The starting design is a nanobody directed at a STAS/SEC14 domain-containing protein from Chloroflexota.

Target: MVIRPLEIQNAYATYDETTRIVHVTYRGSLDSEVSSAVYEWLNRLIEMVGAEAIFGQIWDFRNVDQFMPDNLQDARKNSRIMNLKQNTGRFPVAMIVKDYYQEEILRGPMKNVPENTRKAIVHSTKDGLAFLQRWHIDNAPESE

Starting nanobody: EVQLVESGGGLVQAGGSLRLSCVASGIDLSGRNMAWYRQPPGNERDWVATILESVTQYADSVKGRFTVSRDNAKNTLYLQMNSLEPEDTATYYCWDFMRKIWGQGTLVTVSS

Structure prediction before any mutation:
Amino acid sequence: MVIRPLEIQNAYATYDETTRIVHVTYRGSLDSEVSSAVYEWLNRLIEMVGAEAIFGQIWDFRNVDQFMPDNLQDARKNSRIMNLKQNTGRFPVAMIVKDYYQEEILRGPMKNVPENTRKAIVHSTKDGLAFLQRWHIDNAPESE
Amino acid sequence: EVQLVESGGGLVQAGGSLRLSCVASGIDLSGRNMAWYRQPPGNERDWVATILESVTQYADSVKGRFTVSRDNAKNTLYLQMNSLEPEDTATYYCWDFMRKIWGQGTLVTVSS
Repeated sequence: MVIRPLEIQNAYATYDETTRIVHVTYRGSLDSEVSSAVYEWLNRLIEMVGAEAIFGQIWDFRNVDQFMPDNLQDARKNSRIMNLKQNTGRFPVAMIVKDYYQEEILRGPMKNVPENTRKAIVHSTKDGLAFLQRWHIDNAPESE
Repeated sequence: EVQLVESGGGLVQAGGSLRLSCVASGIDLSGRNMAWYRQPPGNERDWVATILESVTQYADSVKGRFTVSRDNAKNTLYLQMNSLEPEDTATYYCWDFMRKIWGQGTLVTVSS
């Protein structure tokens, strides 16, 4: 195991070394402290393995009961900092939601991100995996 | 050392079937994101199919005719090709998205 999973009350994050997929699961109340902890763990992972070793990310919001104030702004800030460290080899992100309310909450961050074709909102793990595959097909490797 | 070795190519008449294999060594294919690509004579490599876990996707030109699958016990990726057409003539390669390695390729020729 390259890095120990993050296990805190409202979040769990792992890196599957076989699929090269990062899995983040939130639950309960999602606030800026929880999201900052996850982004700190993720930045450490990327520093250790490099962005090229990450096939993609699955973020599961289905068990989040409440999105706390200012979480969106902090998550956007942390995402921008992470993107500045990774100027090549970007990877796709799928966000799993359970309902329209969660979809609307998350859709706001996506409309202001230049790479919104890199991120998708889906309703199942299967659809999330399919999105990650499609992104890599559409952004195909250079020859050789 | 990681290697991907394709086999199963050959000459087949239109309407026929062929199964390609890609045997991996140095890596475990279980769950990995793998793909089949093909390079028609004188053309660029084209995407054919992908598999991640059990989730598969196909190029429109092969949907319903080709099936990608994986045998974890044999560490082997397969491409089952049915209802072959002359346009399917190409060298077929397996591809590991994460290691960005190709196999040597296996030639499939479909005669009319």

Residues are numbered sequentially along each chain, not by an antibody scheme. The nanobody's CDR2 and framework Trp47 lie against a target helix spanning Lys126 to Ile137, with CDR2 also reaching target Thr19 and Ile21. CDR1 and CDR3 meet at the target's loop residue Phe55. All structures and binding outcomes here are predictions, with no measurements behind them.

## Trial 1: Asn33

The first mutation is asparagine 33 to proline in CDR1, where the asparagine rests on target Phe55. Predicted binding is much stronger, and this becomes the baseline. Proline keeps the same partner, so its nonpolar ring may suit the aromatic surface better, or may steady the loop.

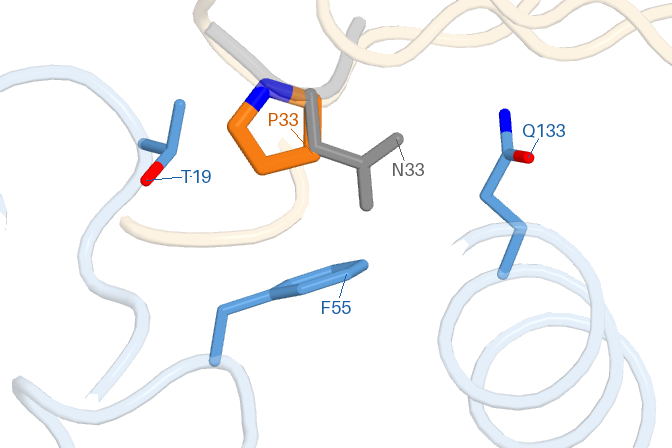
Asparagine 33 (gray) to proline (orange), with target Thr19, Phe55 and Gln133 in blue. Dashes in these pictures mark polar contacts in a single prediction; only those that persist from model to model count as bonds in the text.

## Trial 2: Leu52

CDR2's Leu52 nestles among target Thr19, Ile21, Phe55, Leu129 and Gln133. Changing leucine 52 to tryptophan makes the design far less likely to bind, by the model. No reliable pose emerges; the indole is probably too large for this recess.

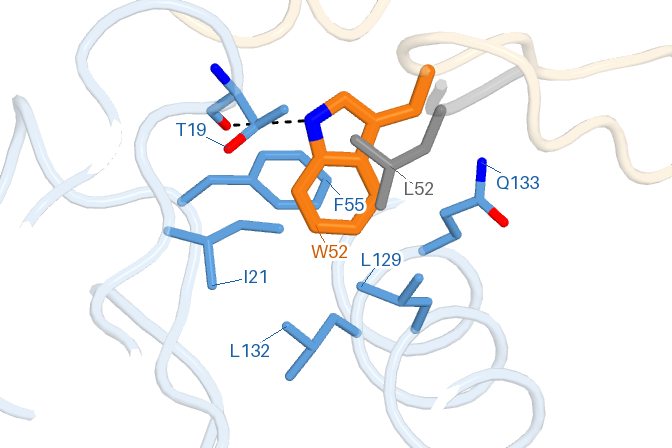
Leucine 52 to tryptophan, with target Thr19, Ile21, Phe55, Leu129 and Gln133.

## Trial 3: Met98

In CDR3, methionine 98 to leucine replaces a side chain lying across target Arg20, Ala53, Ile54 and Phe55. The variant strongly outperforms in silico and is carried forward. Leucine keeps only Arg20 and Phe55, while binder Val55 gains target Lys126 and binder Leu52 loses Phe55. A less flexible hydrophobe may cost less to hold in place.

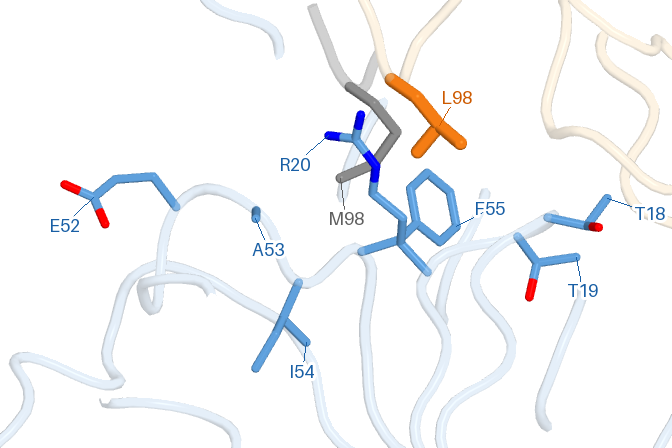
Methionine 98 to leucine, with target Arg20, Ala53, Ile54 and Phe55.

## Trial 4: Phe97

Next is phenylalanine 97 to serine, at a CDR3 position that contacts target Phe55 and His136. Predicted binding is sharply reduced. Serine only grazes Phe55 and misses His136, suggesting that a large ring is needed to bridge them.

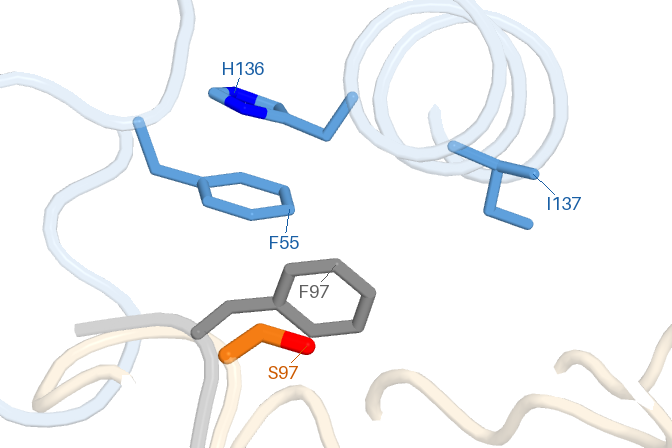
Phenylalanine 97 to serine, with target Phe55, His136 and Ile137.

## Trial 5: Leu52

Leucine 52 to glycine removes the side chain that now sits against target Thr19, Ile21, Leu129 and Gln133. This is expected to hurt badly. Glycine merely brushes Gln133, and binder Trp47 and Thr50 lose target Arg134 and Ile137, respectively. Emptying the recess seems to loosen the hold along the helix too.

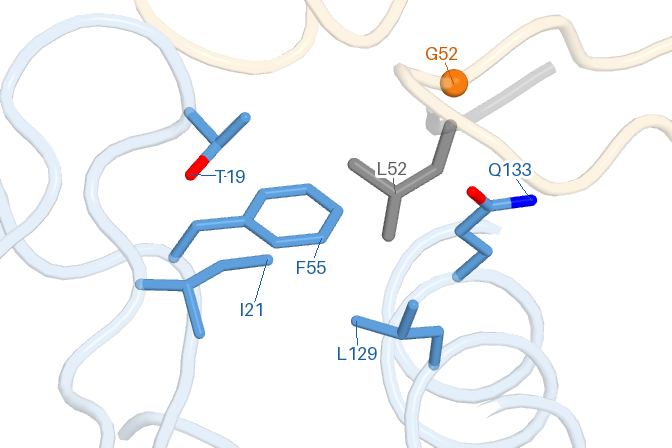
Leucine 52 to glycine, with target Thr19, Ile21, Leu129 and Gln133.

## Trial 6: Gly31

CDR1's Gly31 skims target Thr18 and Thr19. With glycine 31 to aspartate, predicted binding is essentially unchanged, and the baseline stays. Aspartate makes the same faint contacts, apparently too peripheral for its charge to matter.

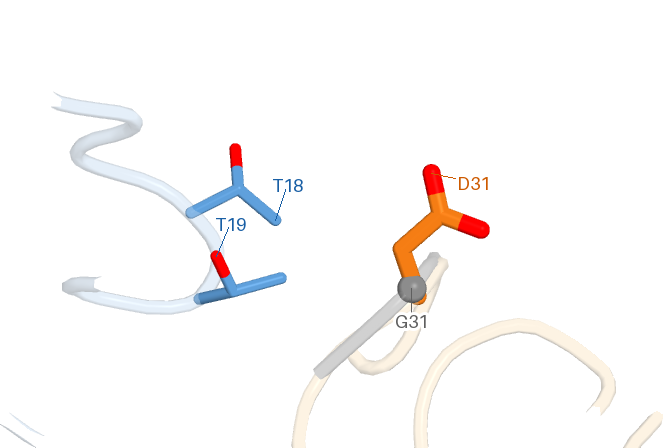
Glycine 31 to aspartate, with target Thr18 and Thr19.

## Trial 7: Val55

Valine 55 to tryptophan alters a CDR2 residue that rests on target Lys126, Leu129 and Ala130 and hydrogen-bonds through its backbone to Gln133. Predicted binding is far weaker. The complex cannot be placed with confidence, perhaps because so bulky a ring holds the loop off the helix.

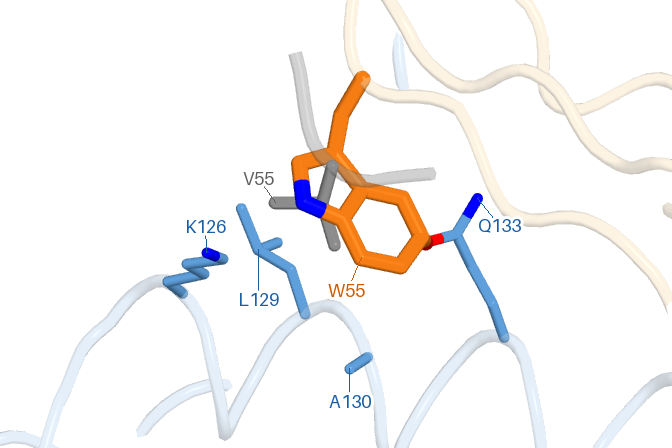
Valine 55 to tryptophan, with target Lys126, Leu129, Ala130 and Gln133.

## Trial 8: Leu52

Leucine 52 to aspartate puts a charge where leucine meets target Thr19, Ile21, Leu129 and Gln133. The variant severely underperforms in silico and has no dependable pose. Burying a carboxylate beside Ile21 and Leu129 would likely cost its hydration with little in return.

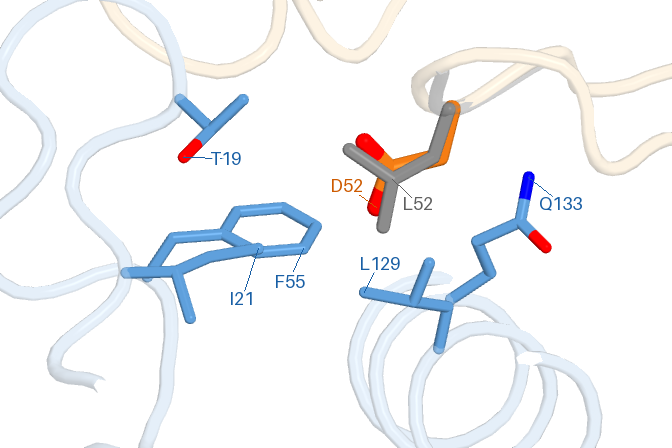
Leucine 52 to aspartate, laid onto the earlier design's pose, with target Thr19, Ile21, Leu129 and Gln133.

## Trial 9: Ser30 and Pro33

This trial pairs serine 30 to proline with proline 33 to isoleucine. The serine grazes target Thr18, and the original proline lies on target Phe55. By the model, the double mutant is much less likely to bind. Its pose is uncertain; moving a proline could reshape CDR1, but this trial cannot separate the mutations.

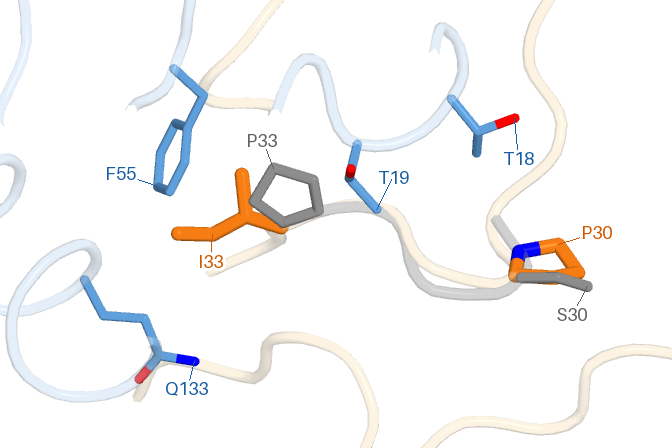
Serine 30 to proline and proline 33 to isoleucine, with target Thr18, Thr19, Phe55 and Gln133.

## Trial 10: Pro33

Here proline 33 to isoleucine is made alone, at the same contact with target Phe55. Predicted binding is greatly reduced, so this mutation could by itself account for the previous result. Isoleucine touches Phe55 and Gln133, but binder Phe97 loses Phe55. Being nonpolar is evidently not enough: proline's compact shape or fixed backbone probably matters.

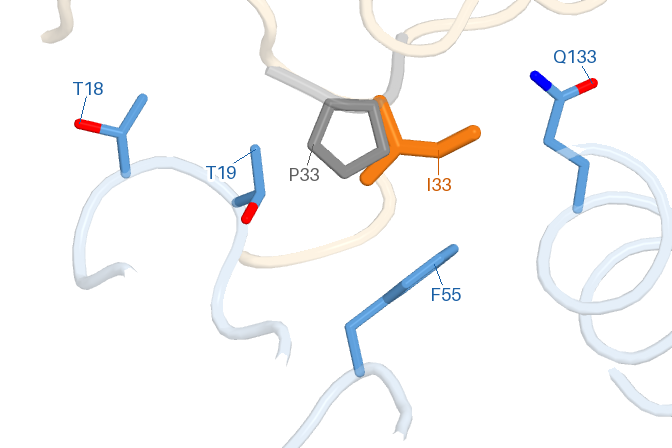
Proline 33 to isoleucine, with target Thr19, Phe55 and Gln133.

## Trial 11: Val55

Valine 55 to isoleucine adds one carbon to the side chain facing target Lys126, Leu129 and Ala130. The design performs about equally in silico, and valine stays. Isoleucine gives up Ala130 but keeps the others and the backbone bond to Gln133, so modest extra bulk appears tolerable.

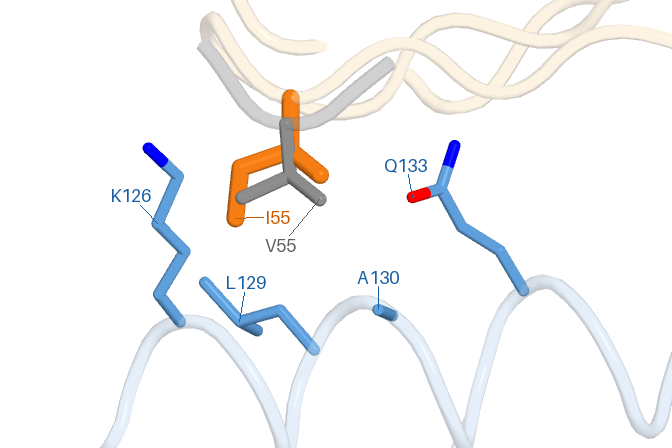
Valine 55 to isoleucine, with target Lys126, Leu129, Ala130 and Gln133.

## Trial 12: Leu98

Leucine 98 to valine shortens the residue lying on target Arg20 and Phe55. Predicted binding is weaker. Valine holds Arg20 but misses Phe55, which binder Leu52 picks up. Leucine seems to offer enough reach without methionine's flexibility.

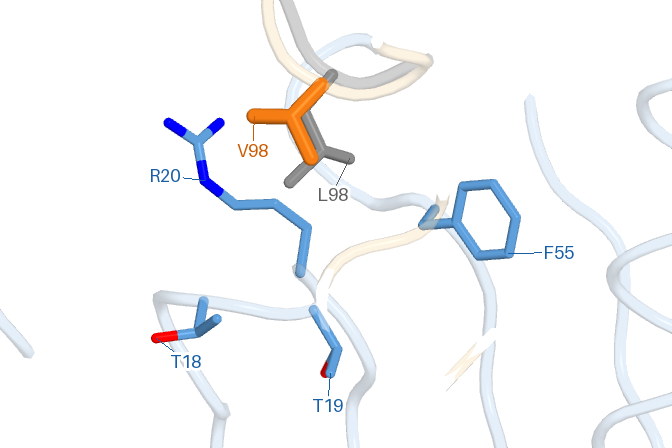
Leucine 98 to valine, with target Arg20 and Phe55.

## Trial 13: Glu53 and Gln57

In CDR2, glutamate 53 to asparagine accompanies glutamine 57 to tyrosine. The glutamate sits near the like-charged target Asp16, while the glutamine hydrogen-bonds to target Gln133 and the Ala130 backbone. Predicted binding holds about level, and neither mutation is kept.

The new asparagine lightly touches target Asp16 and Thr19. Tyrosine spreads over the helix, bonding to the backbones of target Lys126 and Ala130. However, binder Leu52 trades Thr19 and Gln133 for Phe55, so gains and losses may cancel.

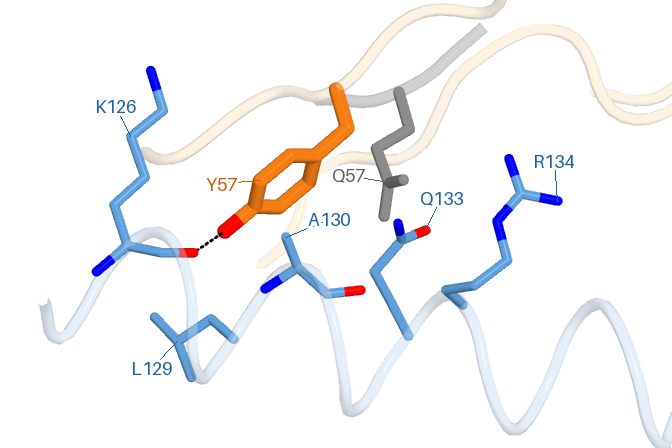
Glutamine 57 to tyrosine, with target Lys126, Leu129, Ala130, Gln133 and Arg134.

## Trial 14: Glu53 and Gln57

Glutamate 53 to leucine and glutamine 57 to leucine replace the same acid near target Asp16 and the same amide bonded to target Ala130 and Gln133. Predicted binding is improved, and both join the baseline.

Binder Leu53 lies on target Thr19 and Leu129, and binder Leu57 on Ala130, Gln133 and Arg134. The backbones of binder Ile51 and Leu52 now bond to Gln133. Nonpolar packing and relief of repulsion may seat CDR2 more closely, though neither mutation can be credited alone.

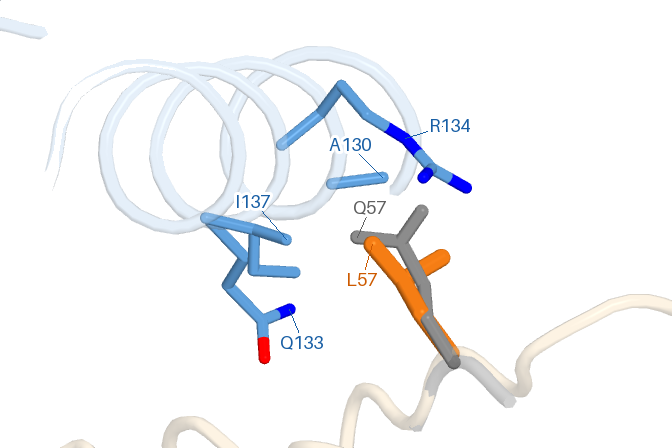
Glutamine 57 to leucine, with target Ala130, Gln133, Arg134 and Ile137.

## Trial 15: Leu52 and Leu57

Leucine 52 to isoleucine is combined with leucine 57 to threonine. The first leucine fills the recess by target Ile21 and Leu129; the second covers target Ala130, Gln133 and Arg134. The pair underperforms by a wide margin in silico.

Isoleucine keeps its neighbors and adds target Phe55, but threonine retains only Ala130, and the backbone bonds from binder positions 51 and 52 to Gln133 disappear. Either beta-branched replacement could be unseating the loop.

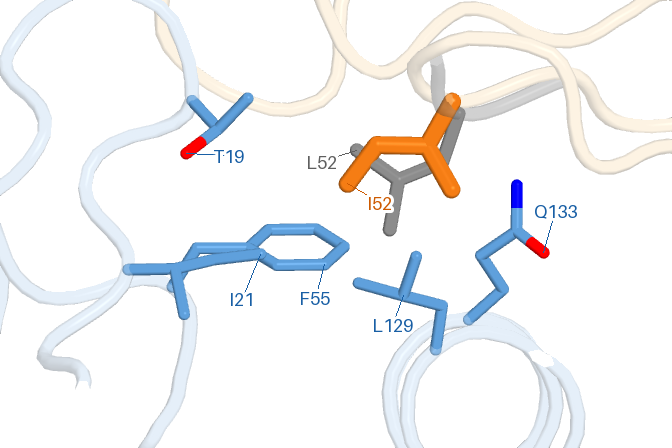
Leucine 52 to isoleucine, with target Thr19, Ile21, Phe55, Leu129 and Gln133.

## Trial 16: Ser30

Serine 30 to lysine changes a CDR1 residue in marginal contact with target Thr18. Predicted binding is much the same, so serine remains. Lysine is equally peripheral and probably stays solvated, and a new contact between binder Trp95 and target Pro141 brings no evident benefit.

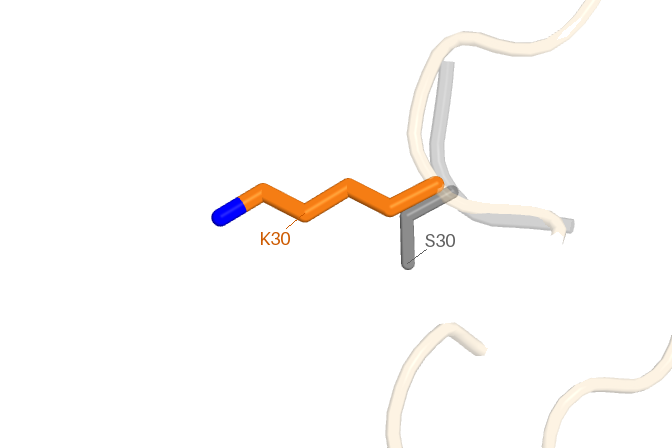
Serine 30 to lysine, with no target residue close enough to draw.

## Trial 17: Leu53 and Trp95

Leucine 53 to alanine comes with tryptophan 95 to tyrosine. The leucine touches target Thr19 and Leu129, whereas the CDR3 tryptophan has no consistent partner. Together they are expected to hurt. Neither replacement holds a target contact, and binder Thr50 loses target Gln133. Lost leucine packing is a plausible cause, but the tyrosine may contribute.

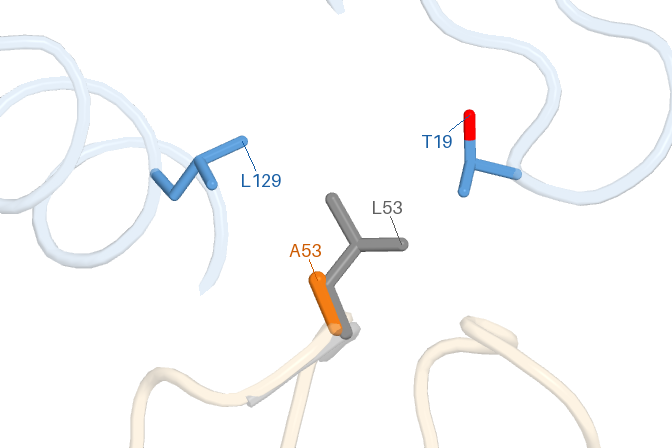
Leucine 53 to alanine, with target Thr19 and Leu129.

## Trial 18: Asp28

Aspartate 28 to alanine removes a CDR1 charge that makes no lasting target contact. Predicted binding is effectively unchanged, and the mutation is not kept. Alanine also stays clear of the target. Binder Ile51 loses its backbone bond to target Gln133, suggesting that this bond alone is not decisive.

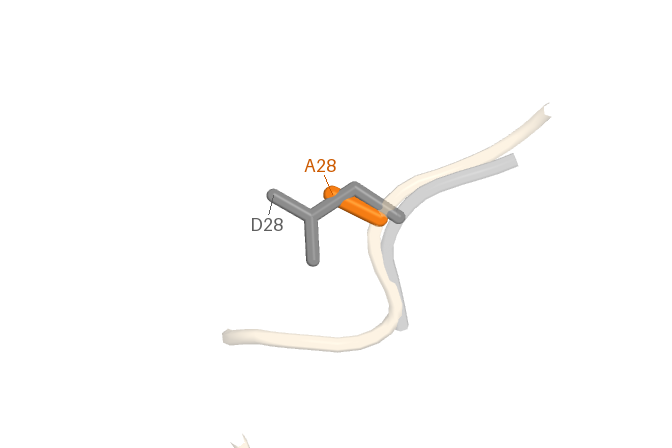
Aspartate 28 to alanine, with no target residue close enough to draw.

## What the target wants

The best design comes from trial 14 and carries Pro33, Leu53, Leu57 and Leu98. Its predicted binding is far stronger than the starting design's, with a confidently modelled interface.

Final nanobody: EVQLVESGGGLVQAGGSLRLSCVASGIDLSGRPMAWYRQPPGNERDWVATILLSVTLYADSVKGRFTVSRDNAKNTLYLQMNSLEPEDTATYYCWDFLRKIWGQGTLVTVSS

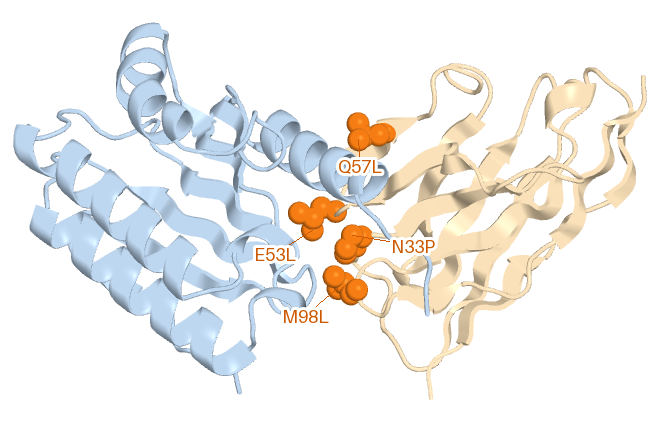
The final complex, with the target pale blue, the binder pale orange and side chains that differ from the start as orange spheres.

The predictions favor nonpolar side chains of closely matched size. Around target Phe55, they prefer the binder's proline at 33, phenylalanine at 97 to reach target His136, and leucine at 98 to reach target Arg20. In CDR2, they favor leucine at 52 in the recess by target Ile21 and Leu129, valine or isoleucine at 55, and leucines at 53 and 57, supported as a pair. This arrangement lets the loop's backbone hydrogen-bond to target Gln133.

Binder positions 28, 30 and 31 tolerate the single mutations tried, without predicted gain. The changes to avoid are tryptophan at 52 or 55, glycine or aspartate at 52, isoleucine at 33, the combination of isoleucine 52 with threonine 57, and side chains at 97 or 98 too short to cover target Phe55.